The target is cytochrome c from Sphingomonadales: MIKFLPLRASRIALLPLLTLAACSSEPEAADLPYGTVQQMMANEVQPTTDIYWGAVRFESRLEPDGSVVEEEFEPRTDADWAKLVEAARKLQGFARDLQSEGYAKGRGDDWPVFANALEEVSKKAEQAALDQDPDAVFEVGGTVYNVCSACHQMYPPAQLEAATGDARST

The starting design is an 86-residue minibinder: MSGWEEFGKYQMYSDLAELFLEYLKEYKEENPDIETISNKKLADLAKEFAEENDLDLDDNDIANILRISWKEKGIPLNDPRLDSFL

Predicted starting complex, target first:
């Protein structure tokens, strides 16, 4: 009486389960229009946000007599302001794309909360640029920074460093 | 410098300005008769503050700490009145 066959027969019976595992609906790279999240942050979000953040700047220098000189830089032309409006609109688009299934899947319930916060602050960033209000642009820029910082505490940017072989550029 | 790095540095300068304002309180307590301070002396105090805390700060860093210290107190840049910081 062959009592040792059941162990090997049960291994054969598991073959149907392997086909179910092969049908995983995990998103492919082609469903990620900006590549990985790390690539999207490095190649799209950061350069776009840097356009907005670079618009209103303060430079301070210490003079030999110990006095401080401050210079403010702000947009000057309608073309300068249009670049900020475009950057803010791009950020709104990225915020919506971060909520897509390809980017949001497997990242938990906080991911869409942060992405929605980015969308909302990016709408305010657009309005500040449409108003051509440099004080509002600087203030909203700080709010954008705070949203990015809060998200990066939950989802650390260290995940971006491997995309081009330069892990520590920032 | 990226905008991210610029806003991160601004936050650092804001924190250091708060600590520097406390350093000035201590200086005034040790020197109660001083009502005004030259810009040169104030900048030197900021450099001494940095050295005592093992901070590697350049002149631009010192300028930003001073600028934020004046703005936090709501006083003009280069105001010579020491009591205005207190």
């Amino acid at each position: 009486m062959i009592k040792f066959l059941p162990l090997r027969a049960s291994r054969i019976a598991l073959l149907p389960l392997l086909t179910l595992a092969a049908c995983s609906s995990e998103p492919e790279a082609a469903d990620l229009p900006y590549g990985t999240v790390q690539q999207m942050m490095a190649n799209e979000v950061q350069p776009t946000t840097d356009i907005y953040w670079g618009a209103v700047r303060f430079e301070s220098r210490l003079e030999p007599d110990g006095s401080v000189v401050e210079e403010e830089f702000e947009p000057r032309t309608d073309a300068d302001w249009a670049k900020l409006v475009e950057a803010a609109r791009k950020l709104q688009g990225f915020a919506r794309d971060l909520q897509s299934e390809g980017y949001a899947k497997g990242r938990g319930d906080d991911w869409p909360v942060f992405a929605n916060a980015l969308e909302e602050v990016s709408k305010k960033a657009e309005q500040a640029a449409l108003d051509q209000d440099p004080d509002a642009v600087f203030e909203v820029g700080g709010t954008v920074y705070n949203v990015c910082s809060a998200c990066h505490q939950m989802y650390p940017p260290a995940q971006l460093e491997a995309a081009t072989g330069d892990a520590r550029s920032t | 410098m990226s905008g991210w790095e610029e806003f991160g540095k601004y936050q650092m300068y804001s924190d250091l300005a708060e600590l520097f304002l406390e350093y000035l309180k201590e200086y005034k307590e040790e020197n109660p008769d001083i009502e005004t301070i030259s810009n040169k002396k104030l900048a030197d105090l900021a450099k001494e503050f940095a050295e005592e805390n093992d901070l590697d700060l350049d002149d631009n860093d010192i300028a930003n700490i001073l600028r934020i210290s004046w703005k936090e107190k709501g006083i003009p840049l280069n105001d010579p009145r020491l009591d205005s910081f207190l």

The site has two parts. The binder's first helix lays Trp4 and Phe7 on a helical, aromatic patch around target Trp53 and Tyr145. Its second and third helices and a later loop meet the target strands bearing Leu62, Val68 and Glu70. All structures and binding effects here are computed and would need confirming by experiment. Each variant is made from, and compared with, the best design so far, called the incumbent.

## Position 7

When introduced into this binder, glutamine in place of Phe7 is predicted to impair binding severely. The phenyl ring lies against target Trp53, Phe138, Gly141, Gly142 and Tyr145. The variant yields no reliable complex, suggesting that the starting design depends on this hydrophobic contact. Phe7 stays.

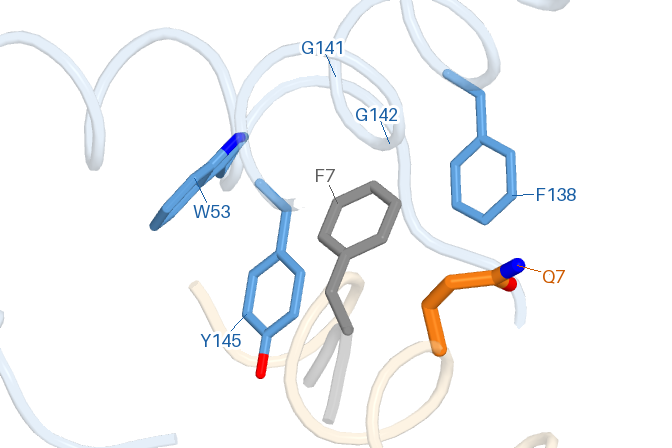
Glutamine (orange) in place of binder Phe7 (gray), with target Trp53, Phe138, Gly141, Gly142 and Tyr145 in blue. These views use one predicted model apiece and draw its polar contacts as dashes; some don't hold up in repeat predictions, and the text doesn't count them.

## Positions 43 and 63

If the binder is given glutamine in place of Ala43 and leucine in place of Ala63, it is expected to bind far worse. Both alanines touch target Leu62, and Ala63 also nestles against target Ser60, Arg61 and Val68. The variant cannot be placed with confidence. Crowding is a plausible cause, though either edit could be responsible, and neither is kept.

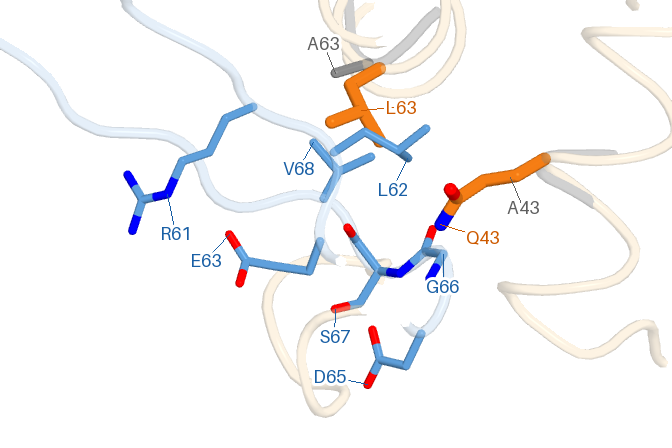
Leucine for Ala63 and glutamine for Ala43, overlaid on the earlier pose near target Arg61, Leu62 and Val68.

## Position 3

The variant with glutamine in place of Gly3 is one to drop, with far weaker predicted binding. The glycine backbone, in the first helix, hydrogen-bonds to target Asp50. With glutamine no dependable binding mode emerges, perhaps because a side chain obstructs this close approach.

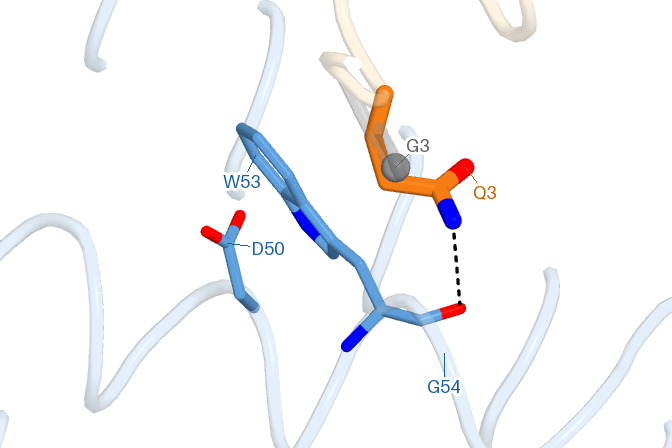
Glutamine in place of Gly3, beside target Asp50, Trp53 and Gly54.

## Position 6

After arginine is put in place of Glu6, the predicted affinity is higher. The glutamate, also in the first helix, only grazes target Arg57, whereas arginine packs against it. Both partners are now positive, but flat guanidinium groups can stack, and the added contact may outweigh the repulsion. Binder Leu77 also gains contact with target Val68. This variant becomes the incumbent.

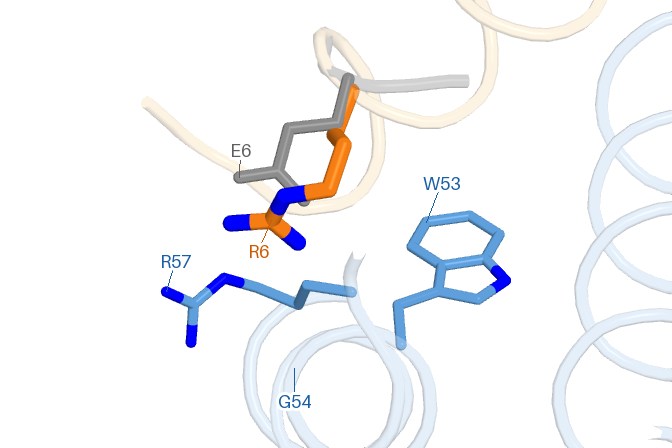
Arginine in place of Glu6, with target Trp53, Gly54 and Arg57.

## Positions 6 and 47

With lysine in place of Arg6 and arginine in place of Lys47, modelled binding is worse. Lysine keeps a positive charge near target Arg57 but loses the packing, so it may incur repulsion without compensation. Either residue at position 47 merely brushes target Leu62, while binder Lys40 loses its packing against target Asp65. The two edits' effects cannot be separated, and the incumbent stands.

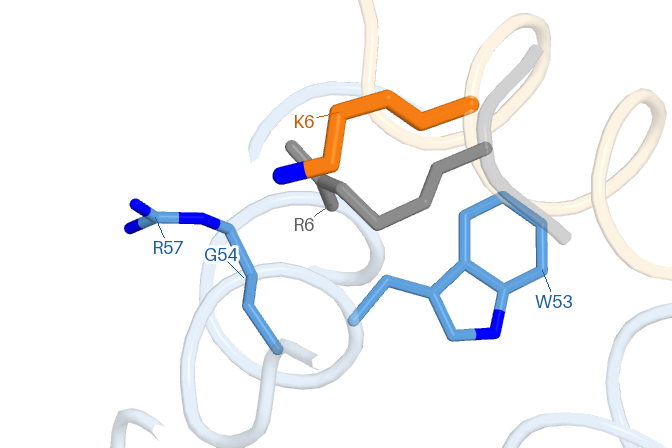
Lysine in place of Arg6, near target Trp53, Gly54 and Arg57.

## Position 6 again

Once introduced, alanine in place of Arg6 impairs predicted binding. Alanine makes no lasting contact, and binder Tyr10 loses its hydrogen bond to the backbone of target Phe58. Removing the like charge apparently does not repay the lost contacts, so Arg6 remains.

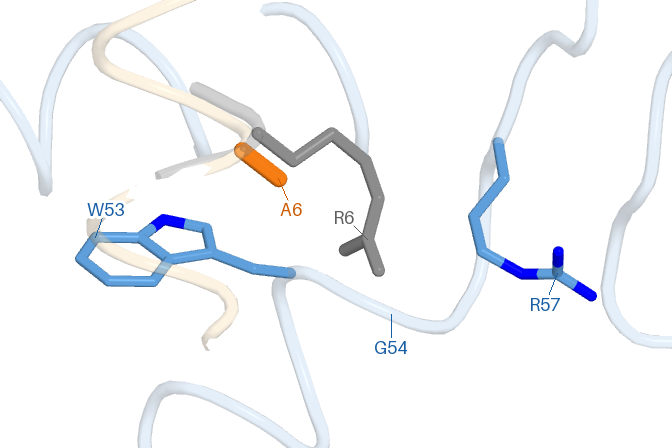
Alanine in place of Arg6, with target Trp53, Gly54 and Arg57.

## Position 63

Given methionine in place of Ala63, the binder is expected to bind far worse. No credible complex is found, and the edit is discarded. Here position 63 in the third helix is tested alone. The space among target Ser60, Arg61, Leu62 and Val68 seems to suit a methyl group, with too little room for a long side chain, even a flexible one.

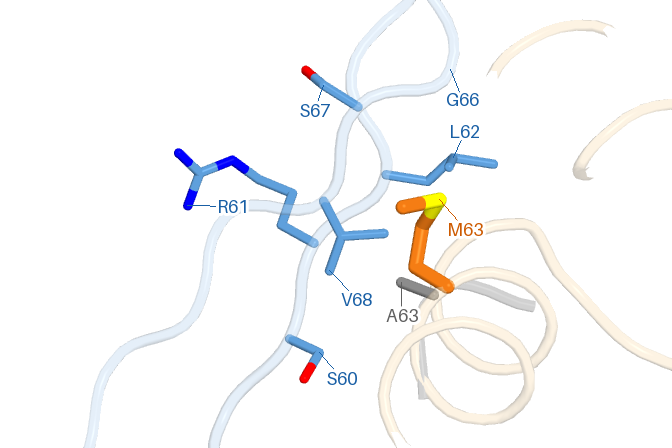
Methionine in place of Ala63, overlaid on the earlier pose among target Ser60, Arg61, Leu62 and Val68.

## Position 4

The variant with phenylalanine in place of Trp4 is a keeper, predicted to bind better. Both rings touch target Trp53, Tyr145 and Cys148, but phenylalanine trades the incumbent's contact with target Ser149 for one with His152. The smaller ring may sit more comfortably in this aromatic patch. The incumbent now carries Phe4 and Arg6.

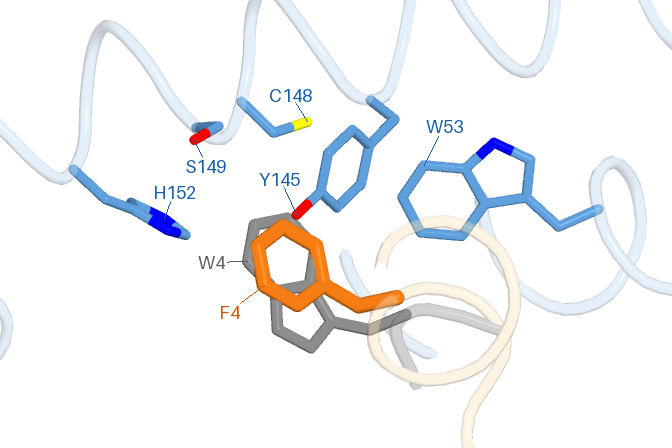
Phenylalanine in place of Trp4, among target Trp53, Tyr145, Cys148, Ser149 and His152.

## Position 78

With alanine in place of Asn78, computed binding is worse. This loop asparagine rests on target Ser67 and hydrogen-bonds to the backbone of target Val68. Alanine keeps neither contact, suggesting that the amide helps fasten the loop to the strand. Asn78 is retained.

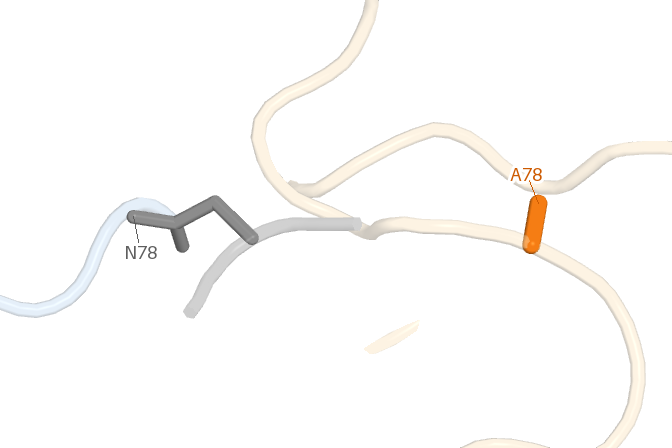
Alanine in place of Asn78, with the old binder overlaid on the new pose and no target residue near enough to draw.

## Positions 7 and 77

When introduced together, glutamine in place of Phe7 and isoleucine in place of Leu77 improve predicted binding. Gln7 retains only the contacts with target Trp53 and Tyr145, while Ile77 reaches target Glu70 as well as Val68. Binder Arg6 and Asn64 gain hydrogen bonds to the backbones of target Trp53 and Ser60, respectively. Binder Ile68 now meets target Phe58, although binder Arg67 stops packing against target Glu70.

Gln7 was very damaging in the starting design, but here it accompanies Phe4, Arg6 and Ile77. The interface may settle differently in this setting, and neither new edit can be credited alone. Both pass into the incumbent.

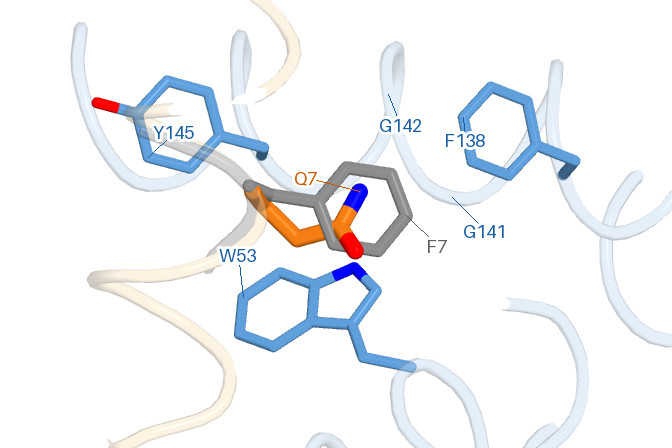
Glutamine in place of Phe7, with target Trp53, Phe138, Gly141, Gly142 and Tyr145.

## Positions 39 and 63

If the binder receives threonine in place of both Asn39 and Ala63, it is predicted to bind far worse. Position 39 shifts from target Gly66 and Ser67 to Ser67 and Val68, while Thr63 keeps alanine's neighbours. Binder Lys40 loses its backbone hydrogen bond with target Asp65, and binder Tyr10 leaves target Arg57. New contacts, including a salt bridge from binder Lys71 to target Asp135, do not compensate. Either branched side chain might disturb the fit along the strands, and both are rejected.

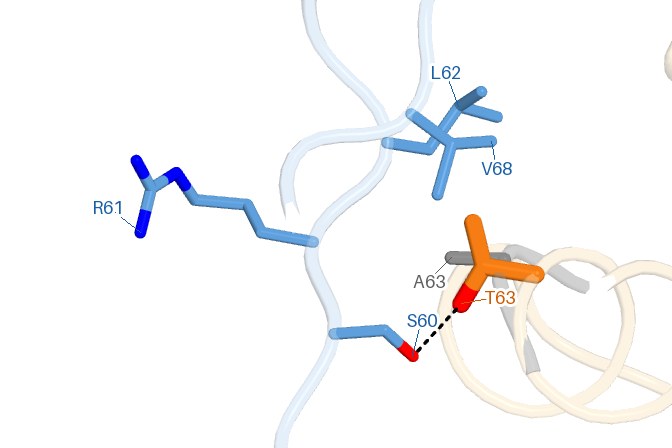
Threonine in place of Ala63, beside target Ser60, Arg61, Leu62 and Val68.

## Positions 39 and 40

The variant with glycine in place of Asn39 and methionine in place of Lys40 is dropped, as its modelled binding is far worse. Gly39 only skims target Asp65 and Gly66. Met40 still touches target Asp65, but their backbone hydrogen bond is gone, as is the bond from binder Asn64 to the backbone of target Ser60. Glycine's flexibility may loosen the second helix, though the edits are not tested separately.

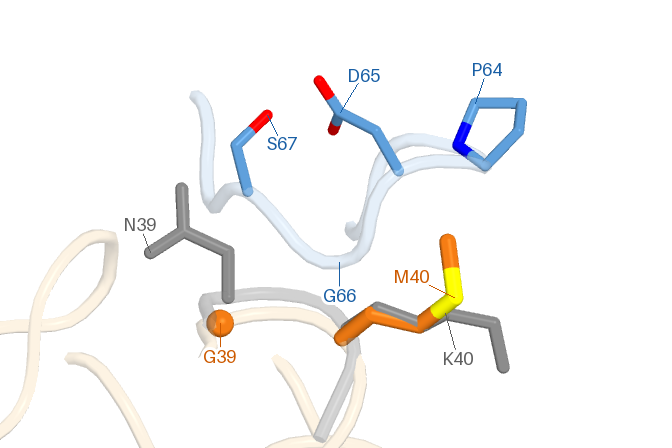
Glycine for Asn39 and methionine for Lys40, near target Pro64, Asp65, Gly66 and Ser67.

## Positions 70 and 77

After isoleucine is put in place of Trp70 and valine in place of Ile77, the computed affinity is lower. Both original residues touch target Val68, and Ile77 also touches target Glu70. Neither replacement holds a contact, probably for lack of reach. Binder Asn64 again loses its bond to the backbone of target Ser60, though binder Ala43 gains contact with target Gly66. The incumbent is unchanged.

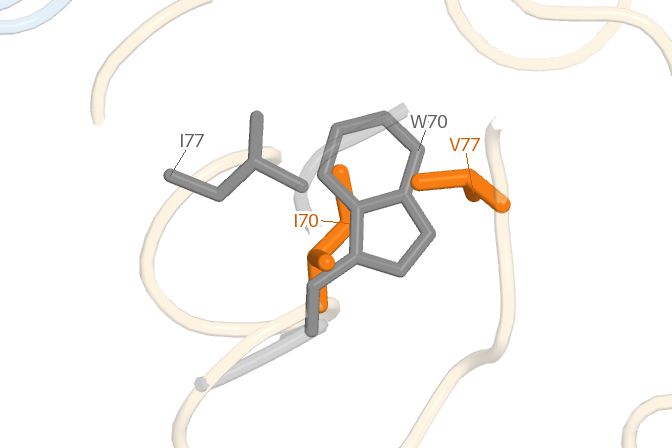
Isoleucine for Trp70 and valine for Ile77, with the old binder overlaid on the new pose and no target residue within drawing range.

## Positions 11 and 40

With glutamate in place of Gln11 and arginine in place of Lys40, predicted binding is far worse. Gln11 scarcely reaches target Asn146, whereas Lys40 packs against target Asp65 and shares a backbone hydrogen bond with it. The variant gives no trustworthy complex, so contacts cannot explain the loss. Neither edit is kept.

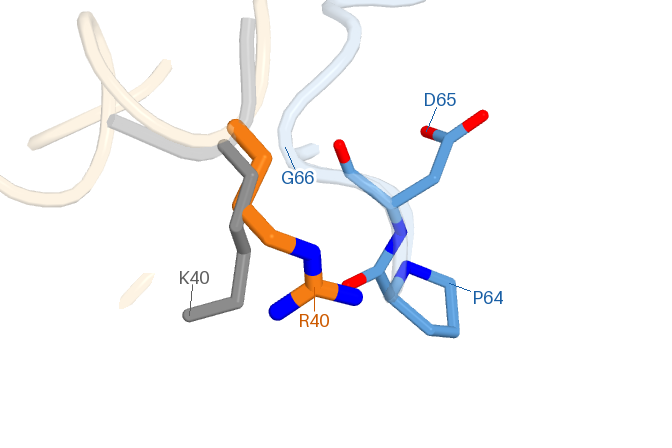
Arginine in place of Lys40, overlaid on the earlier pose beside target Pro64, Asp65 and Gly66.

## Position 77

When introduced into the incumbent, arginine in place of Ile77 impairs modelled binding. Arginine forms a salt bridge with target Glu70 and a hydrogen bond to the backbone of target Val68, but gives up isoleucine's packing on that valine. Binder Asn78 loses both of its contacts, and binder Asn64 its bond to the backbone of target Ser60. The new interactions seem to displace more than they add, so Ile77 stays.

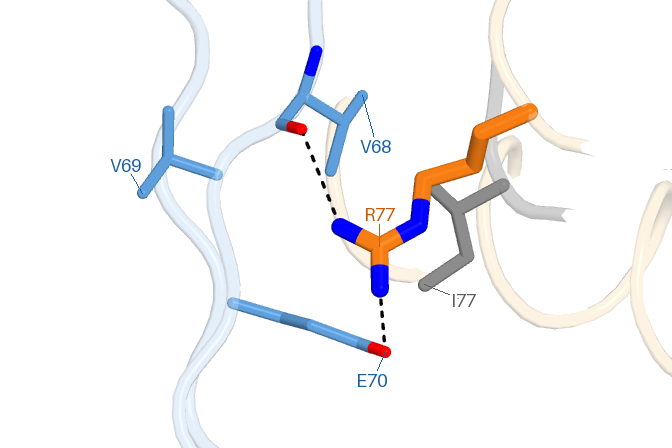
Arginine in place of Ile77, with target Val68, Val69 and Glu70.

## What the target wants

The best design carries Phe4, Arg6, Gln7 and Ile77, and is predicted to bind far better than the start: MSGFERQGKYQMYSDLAELFLEYLKEYKEENPDIETISNKKLADLAKEFAEENDLDLDDNDIANILRISWKEKGIPINDPRLDSFL

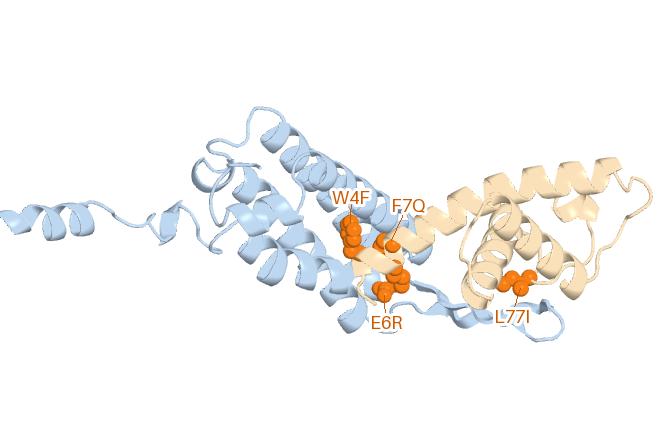
The final complex, with the target pale blue, the binder pale orange and the side chains changed from the start as orange spheres.

Along the binder's first helix, the predictions favor glycine at position 3, phenylalanine over tryptophan at 4, and arginine over glutamate or alanine at 6, where it packs against target Arg57. Binder Tyr10 spans target Phe58 and Phe138. Glutamine at 7 is supported only alongside the other final edits.

At the target's strands, they favor a small alanine at binder position 63, hydrophobic side chains long enough to reach target Val68 at 70 and 77, and a hydrogen-bonding asparagine at 78. Binder Asn39 and Lys40 hold the turn around target Asp65, binder Asn64 bonds to target Ser60, and binder Arg67 and Lys71 supply positive charge for target Glu70 and Glu72. The predictions argue against added bulk at 3 or 63, shortened side chains around target Val68, and new salt bridges that come at the cost of existing hydrogen bonds to the target's backbone.